# Designing a minibinder for holo-ACP synthase

The target is holo-ACP synthase from Sphaerotilaceae, an enzyme that attaches the phosphopantetheine arm to acyl carrier protein. The site is a patch of helices and loops where hydrophobic side chains lie among charged ones. Structures and binding effects here all come from computation, not experiment.

Target sequence: MRSPPSPLFLVVVHGIDIVDVPEYARMLNATMKAHLKTIFTPQELEECGDNERTAQRLAGRFATKEAVLKALGLPFGDGVAFLDVETVTADTGAPAVVTHRKVSERASQLGVQNWLVSTSHTSMSAVASVIGVRAAVAV

Starting binder, 88 residues: MEEIKRRFREAVKNGKEDMYGLVKTLQGLYYFVLNEATADDAKQLKDVARELIESLKNDESEEAKTIKDLLYEFKSFIEKREKELEAQ

Folding the sequences together gives this model.
């Protein structure tokens, strides 16, 4: 059985964001439960755990949300929320980005079909880079 | 300080239509209170938060409930921080 040729992807948009981890940790320690619920889904909060690395992981998720919004030129319009960009864990264990509502609509308008995401962090900084792509049409 | 309070009031006024902007503004206010604010600055922001909560007291929309929860949480944080700053 022959493998198909690898798909070609066209880059549609790109975004990057960096978050100061110690400052983000201080904000988290200020006990902002209502605040956190406006930013992170319950699944995101659960997946980032409750341990010494939680601040780094949440900062990475926050940087991802910001990077996606920047890539799309948002918050350009009304109705955008941080909850509209979600990091999920794929079956492979790799992080993946899912968008919702107004963010998903904007992505579709620009021709974005999928997101490539890469994150990295130290004790000091969390960085996210995202690329919105679409498959090249073989016609 | 007067510019900070103006931005705070504006973000809450627009919060039903721009939750992203409200959350970003609150993050900036948390940062300011943690890193730069005096006890008097914190007291002024506490008074603004109280004023804004009062302005929303009869608004039962889901968005207003969320905004009020955010404001109560921020006010509670300021109250704790204010005492820490006064003890220095």
């Amino acid at each position: 059985m022959r493998s198909p040729p690898s798909p070609l992807f066209l880059v549609v948009v790109h975004g990057i964001d960096i978050v100061d981890v110690p400052e983000y940790a201080r904000m988290l320690n200020a006990t902002m439960k209502a605040h956190l619920k406006t930013i992170f889904t319950p699944q995101e909060l659960e997946e980032c755990g409750d341990n010494e690395r939680t601040a780094q992981r949440l900062a990475g998720r926050f940087a991802t949300k910001e990077a996606v919004l920047k890539a799309l030129g948002l918050p350009f319009g009304d109705g955008v929320a941080f909850l509209d960009v979600e990091t999920v864990t794929a079956d492979t264990g790799a992080p993946a980005v899912v968008t919702h509502r107004k963010v998903s609509e904007r992505a579709s308008q620009l021709g974005v079909q999928n997101w490539l995401v890469s994150t990295s962090h130290t004790s000091m900084s969390a960085v996210a880079s995202v690329i919105g792509v679409r498959a090249a049409v073989a016609v | 300080m007067e510019e900070i309070k103006r931005r705070f009031r504006e973000a809450v006024k627009n919060g039903k239509e721009d939750m992203y902007g409200l959350v970003k503004t609150l993050q900036g206010l948390y940062y300011f209170v943690l890193n730069e604010a005096t006890a008097d600055d914190a007291k002024q922001l506490k008074d603004v938060a109280r004023e804004l909560i009062e302005s929303l007291k009869n608004d039962e929309s889901e968005e207003a409930k969320t905004i009020k929860d955010l404001l109560y949480e921020f006010k509670s944080f300021i109250e704790k921080r204010e005492k820490e700053l006064e003890a220095q």

The binder meets the site mainly through helices 2 and 4. Each variant is built on, and compared with, the best design so far.

## 1. What does N35Y + F77H do?

Prediction: Computed binding goes down sharply, and no reliable pose emerges. Binder N35 in helix 2 had hydrogen-bonded to target R26, while F77 in helix 4 rested on target A30. Tyrosine may be too bulky for the first role, or histidine too polar for the second.

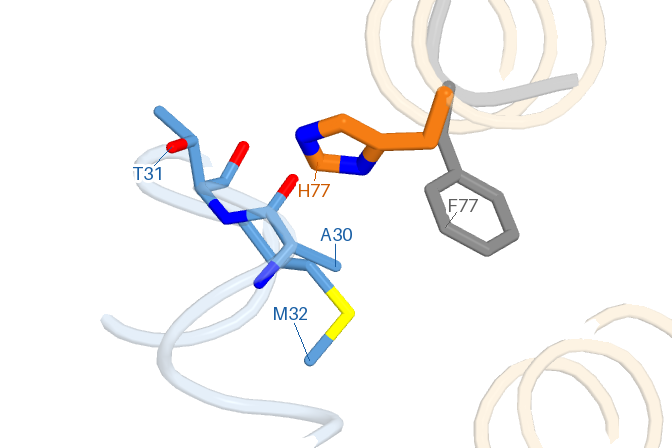
F77H overlaid on the earlier pose near target A30, T31 and M32, with the old side chain gray, the new orange and target residues blue. Throughout, dashed lines are the polar contacts of just the one model drawn; the discussion ignores those that don't recur across predictions.

## 2. How does D40E + A64G fare?

Prediction: The pair is tolerated, with predicted binding essentially unchanged, and is not kept. Neither position, in helices 3 and 4, steadily touches the target. Elsewhere, binder D18 gains contact with target F76 and G77, and binder Y20 leaves target P75.

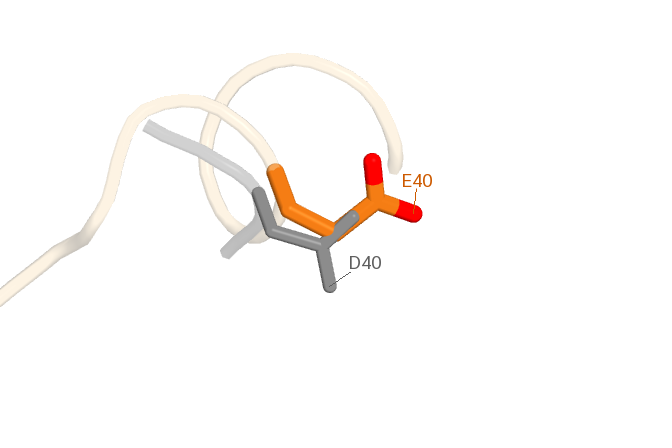
D40E, with no target residue close enough to draw.

## 3. What about E17R + Q27R + Y30R + L34I?

Prediction: This set is expected to reduce affinity greatly, leaving the pose uncertain. Binder E17 had a backbone hydrogen bond to target G79. In helix 2, Q27 nestled against target M27, H35 and F62, Y30 against target M27 and A30, and L34 against target R26. Arginines at 27 and 30 probably suit these largely nonpolar surroundings poorly.

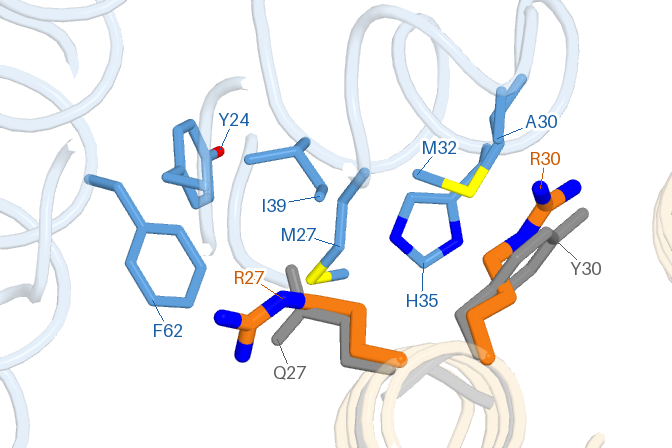
Q27R + Y30R overlaid on the earlier pose, near target M27, A30, H35 and F62.

## 4. What comes of V23I + I78L?

Prediction: The variant comes out ahead and becomes the best design so far. In helix 2, isoleucine keeps valine's contacts with target I39 and F82 and also reaches target T38, plausibly filling a hydrophobic space better. Binder L78 makes no steady contact, and contacts with target residues 75–79 rearrange, so the credit remains uncertain.

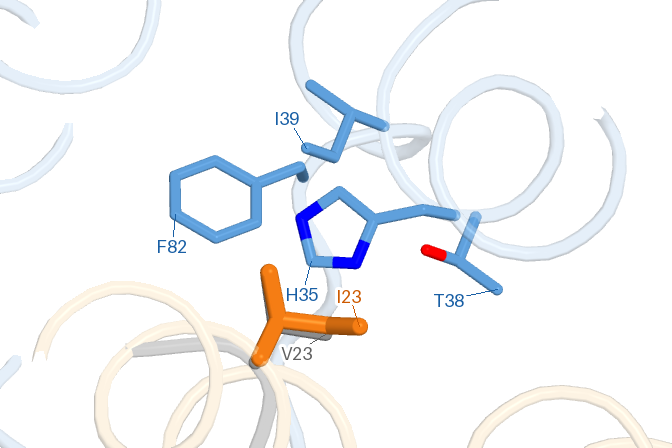
V23I beside target H35, T38, I39 and F82.

## 5. What happens with L34K + F77Y?

Prediction: Predicted binding is much reduced, with no dependable pose. Lysine would put a positive charge where binder L34 lay against target R26, inviting repulsion. Tyrosine adds a hydroxyl to the ring touching target A30, which could also cost something.

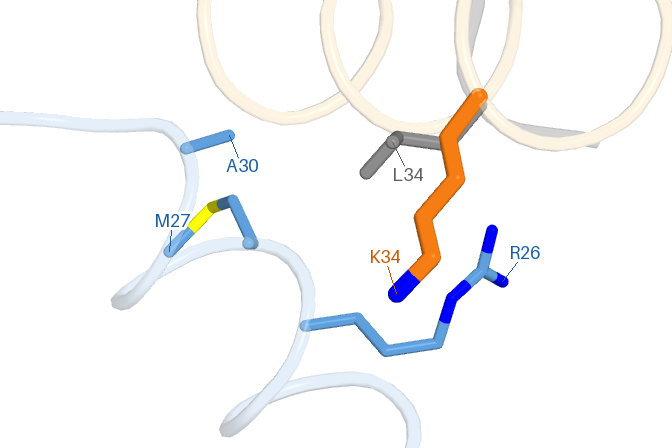
L34K overlaid on the earlier pose, near target R26, M27 and A30.

## 6. Where does Q27S + L70S lead?

Prediction: The pair is predicted to be very damaging, and its placement is unclear. Binder Q27 reached target M27, H35 and F62, while L70 in helix 4 covered target A34, H35 and T38. Serines are probably too short to fill either space.

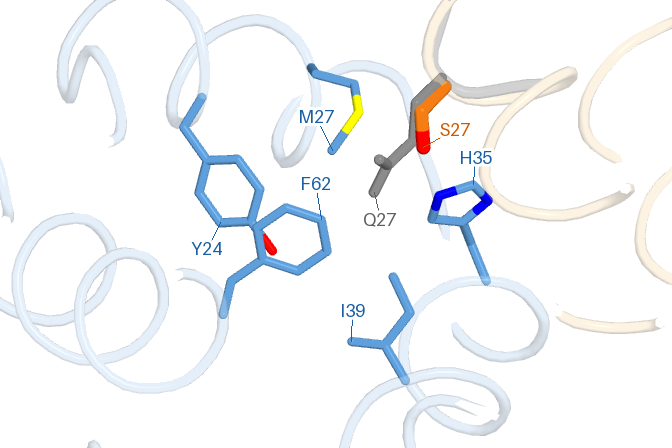
Q27S overlaid on the earlier pose, near target M27, H35 and F62.

## 7. How about G21I + K24Y + Y31K + D69G?

Prediction: This variant falls far behind, without a convincing pose. It gives up binder K24's salt bridge to target E66 and the ring of binder Y31 against target E23. Binder G21 had no steady contact and D69 only grazed target A34, but a glycine at 69 could weaken helix 4.

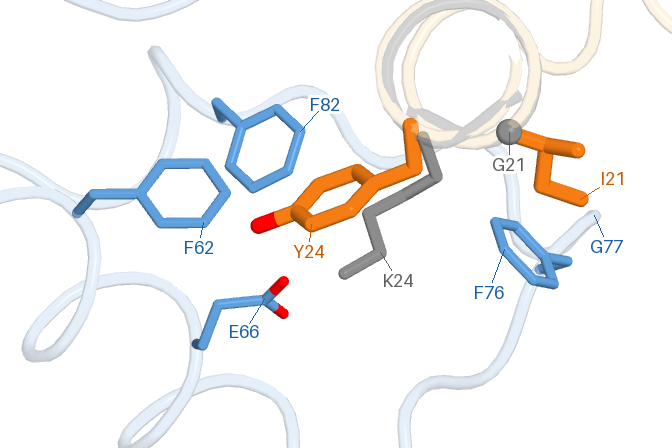
K24Y + G21I overlaid on the earlier pose, near target F62, E66 and F82.

## 8. What is the effect of D69E + L70I?

Prediction: Computed binding goes down. Binder position 69 still just brushes target A34, but I70 holds only target T38, losing A34 and H35. Binder E73 also loses a hydrogen bond to target M32's backbone. Isoleucine branches closer to the backbone than leucine and seems to fit less well.

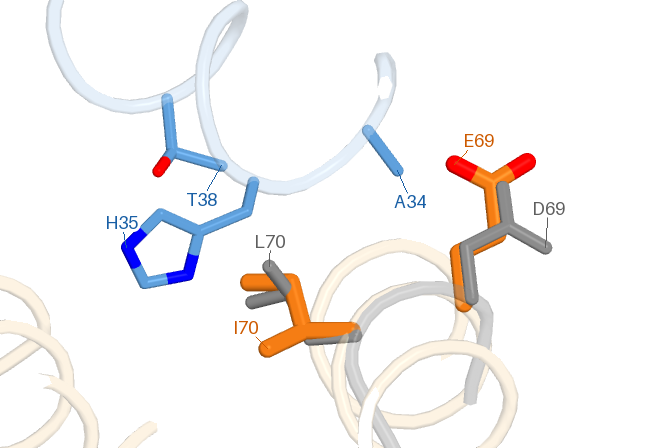
L70I + D69E beside target A34, H35 and T38.

## 9. What does K68R + S76T bring?

Prediction: The pair is expected to enhance affinity and is carried forward. Both helix 4 positions lack steady target contact before and after, so the contacts do not explain the gain.

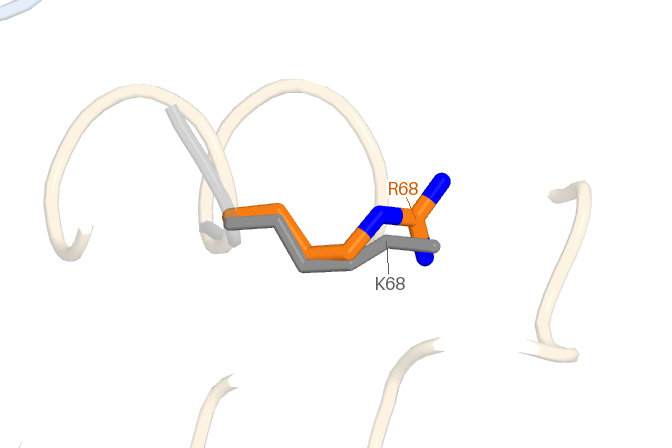
K68R, with no target residue within drawing range.

## 10. What follows from E17S + Y31L + L34F + L70D?

Prediction: Predicted binding drops steeply and no clear pose remains. Binder E17 was only grazing target G79, but Y31 lay on target E23 and M27, and L34 on target R26. L70D is a likely culprit, putting a charge where leucine packed against the target, though it is not isolated.

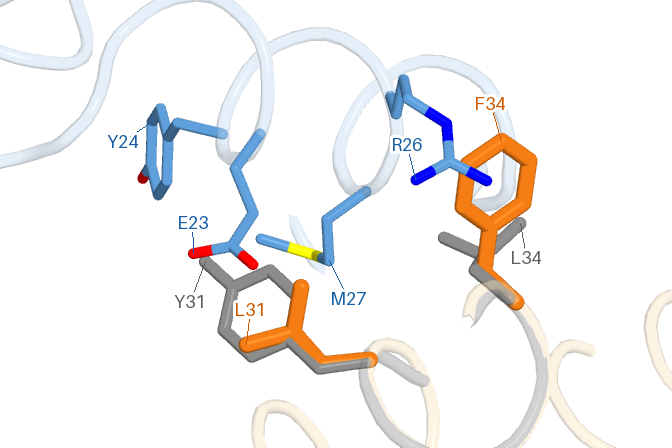
Y31L + L34F overlaid on the earlier pose, near target E23, R26 and M27.

## 11. How does Y20F + E73Q compare?

Prediction: It comes out far behind, with no trustworthy pose. In helix 2, phenylalanine lacks the hydroxyl for Y20's hydrogen bond to target E66. In helix 4, E73 hydrogen-bonded to the backbone of target M32, K33, A34 and H35, at the start of a helix. Such spots often favor a negative charge, which glutamine lacks.

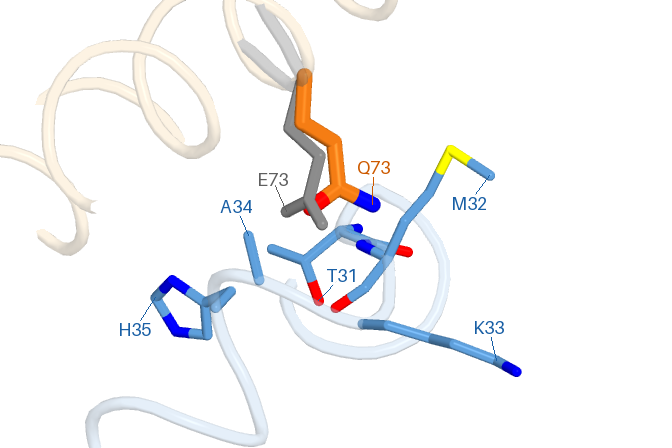
E73Q overlaid on the earlier pose, near target M32, K33, A34 and H35.

## 12. What does D18I + Q27M do?

Prediction: A large loss of affinity is expected, and the pose is unresolved. Binder loop residue D18 had touched target G77. Methionine could pack much as binder Q27 did, but is a poor substitute for its hydrogen bond to target H35. Either change may be responsible.

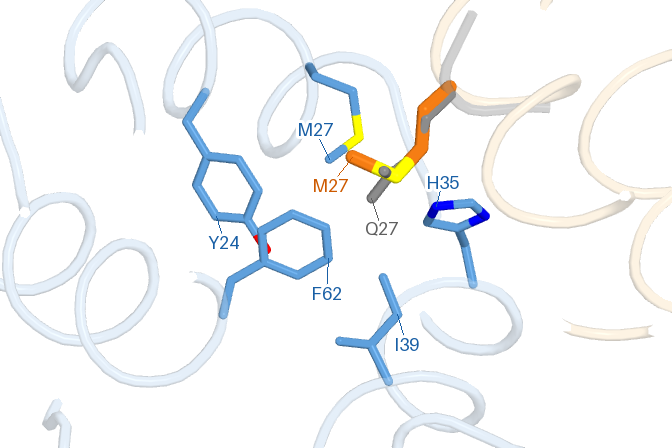
Q27M near target M27, H35 and F62.

## 13. What about K24F + F77K?

Prediction: Computed binding goes far down, with no settled pose. The mutations swap chemistries: a ring replaces the binder lysine paired with target E66, and a charge replaces the ring on target A30. Both seem mismatched to their partners.

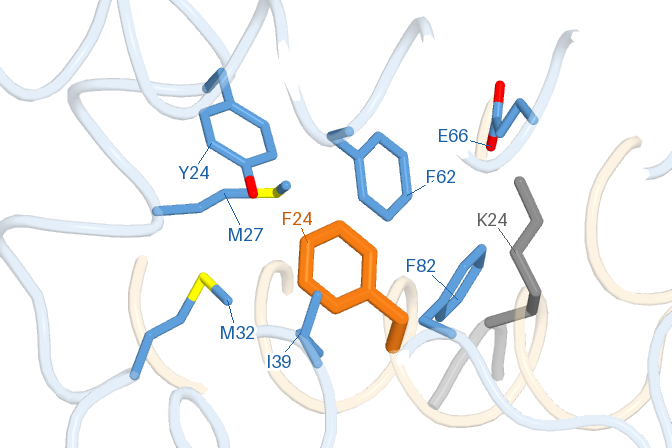
K24F near target F62, E66 and F82.

## 14. How does K43R + F74L + E82Q + A87S fare?

Prediction: The set is predicted to be advantageous and becomes the best design so far. None of these positions in helices 3 and 4 steadily touches the target, before or after. An effect on the binder's own fold is possible, but the contacts offer no explanation.

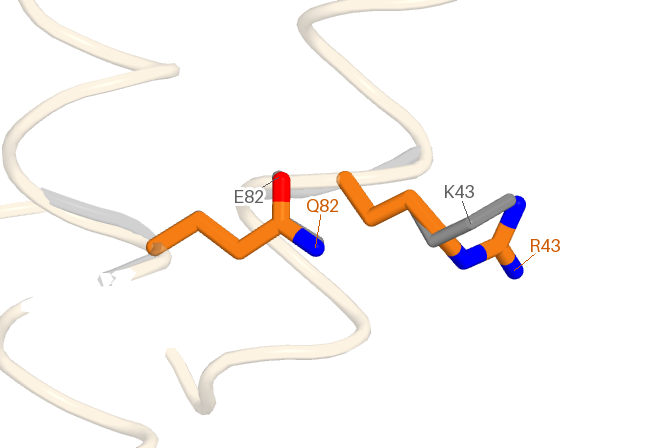
K43R + E82Q, with no target residue near enough to show.

## 15. What happens with Y31K + D40N?

Prediction: Predicted binding is reduced. Binder K31 forms a salt bridge with target E23 but loses tyrosine's packing on target M27, while position 40 stays out of contact. The charge pair apparently does not make up for the ring.

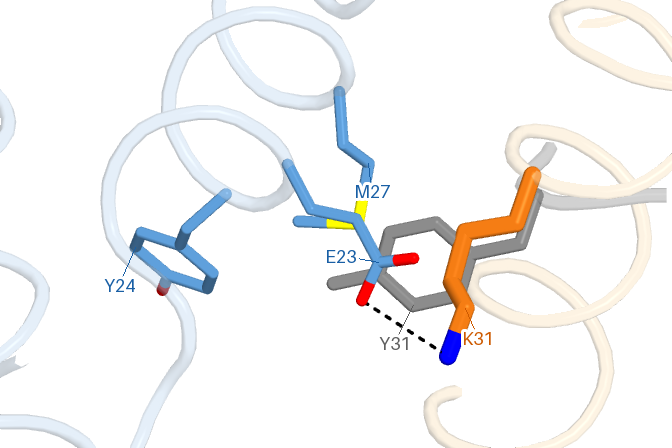
Y31K beside target E23, Y24 and M27.

## 16. What comes of Y20F + F77L?

Prediction: The pair is expected to reduce affinity severely, and no credible pose is found. Binder position 20 again loses its hydrogen bond to target E66, and leucine offers target A30 less surface than F77. Both Y20F variants do badly, suggesting the hydroxyl matters, though each carries a second mutation.

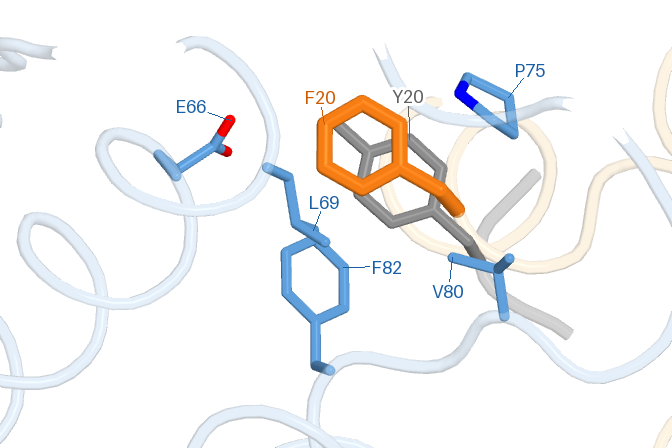
Y20F near target E66, L69, P75, V80 and F82.

## 17. Where does Y31R + L34Y lead?

Prediction: The variant lands far behind. Like lysine, binder R31 pairs with target E23 and loses M27. Binder Y34 still touches target R26, but its backbone hydrogen bond there disappears, as does the bond from binder N35. The larger ring may displace this end of helix 2.

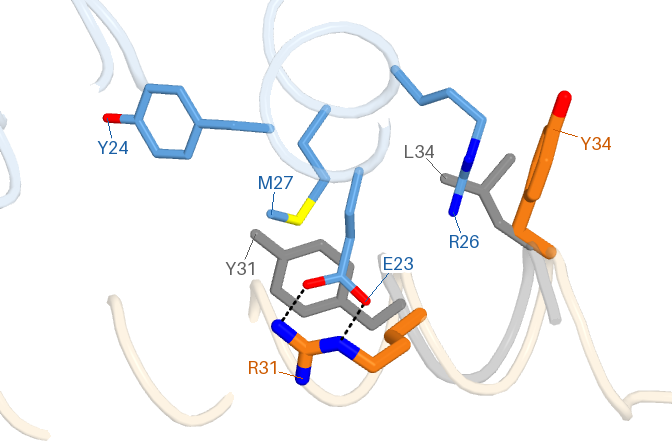
Y31R + L34Y beside target E23, R26 and M27.

## 18. What is the effect of K24S + E73F?

Prediction: Computed binding falls a long way. Binder S24 has no steady contact, losing target E66 and F82. The pose changes, and binder F73 lies on target residues 116–118 and 129–131. Removing two polar anchors probably undoes the original fit.

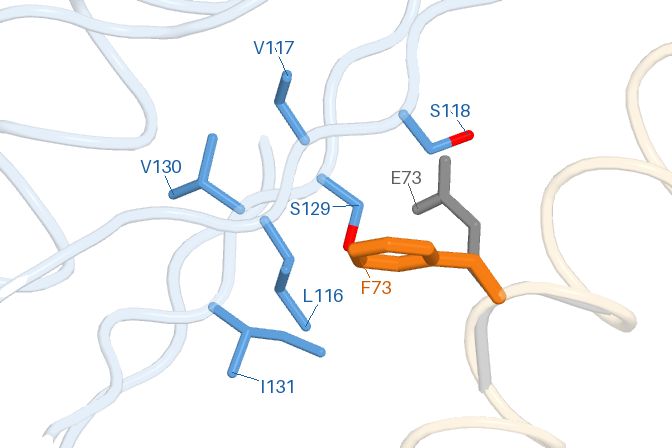
E73F in a superposition of the two designs, near target L116–S118 and S129–I131.

## What does this target want from a binder?

The overall best is variant 14, carrying V23I + K43R + K68R + F74L + S76T + I78L + E82Q + A87S. Its predicted binding is far better than the starting design's, and its modelled interface is confident.

Final sequence: MEEIKRRFREAVKNGKEDMYGLIKTLQGLYYFVLNEATADDARQLKDVARELIESLKNDESEEAKTIRDLLYELKTFLEKRQKELESQ

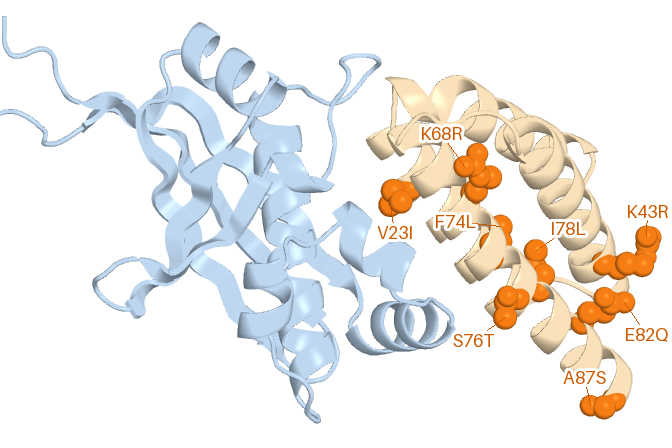
The final complex, with the target pale blue, the binder pale orange and side chains changed from the start as orange spheres.

Mutations always came in groups, so these preferences are inferences. In binder helix 2, the predictions favor tyrosine at 20 and lysine at 24, both bonding to target E66 and packing on F82, with isoleucine at 23 against target I39 and F82. They favor glutamine at 27 among target M27, H35 and F62, and tyrosines at 30 and 31 over target M27. Leucine at 34 and asparagine at 35 hold target R26.

In binder helix 4, they favor leucine at 70 against target A34, H35 and T38, glutamate at 73 for the backbone of target residues 32–35, and phenylalanine at 77 on target A30.

The predictions argue against removing the polar anchors, shrinking or charging the packing side chains, enlarging position 34, or trading the ring at 31 for a salt bridge. The gains came with mostly conservative mutations, all but V23I at positions without steady target contact.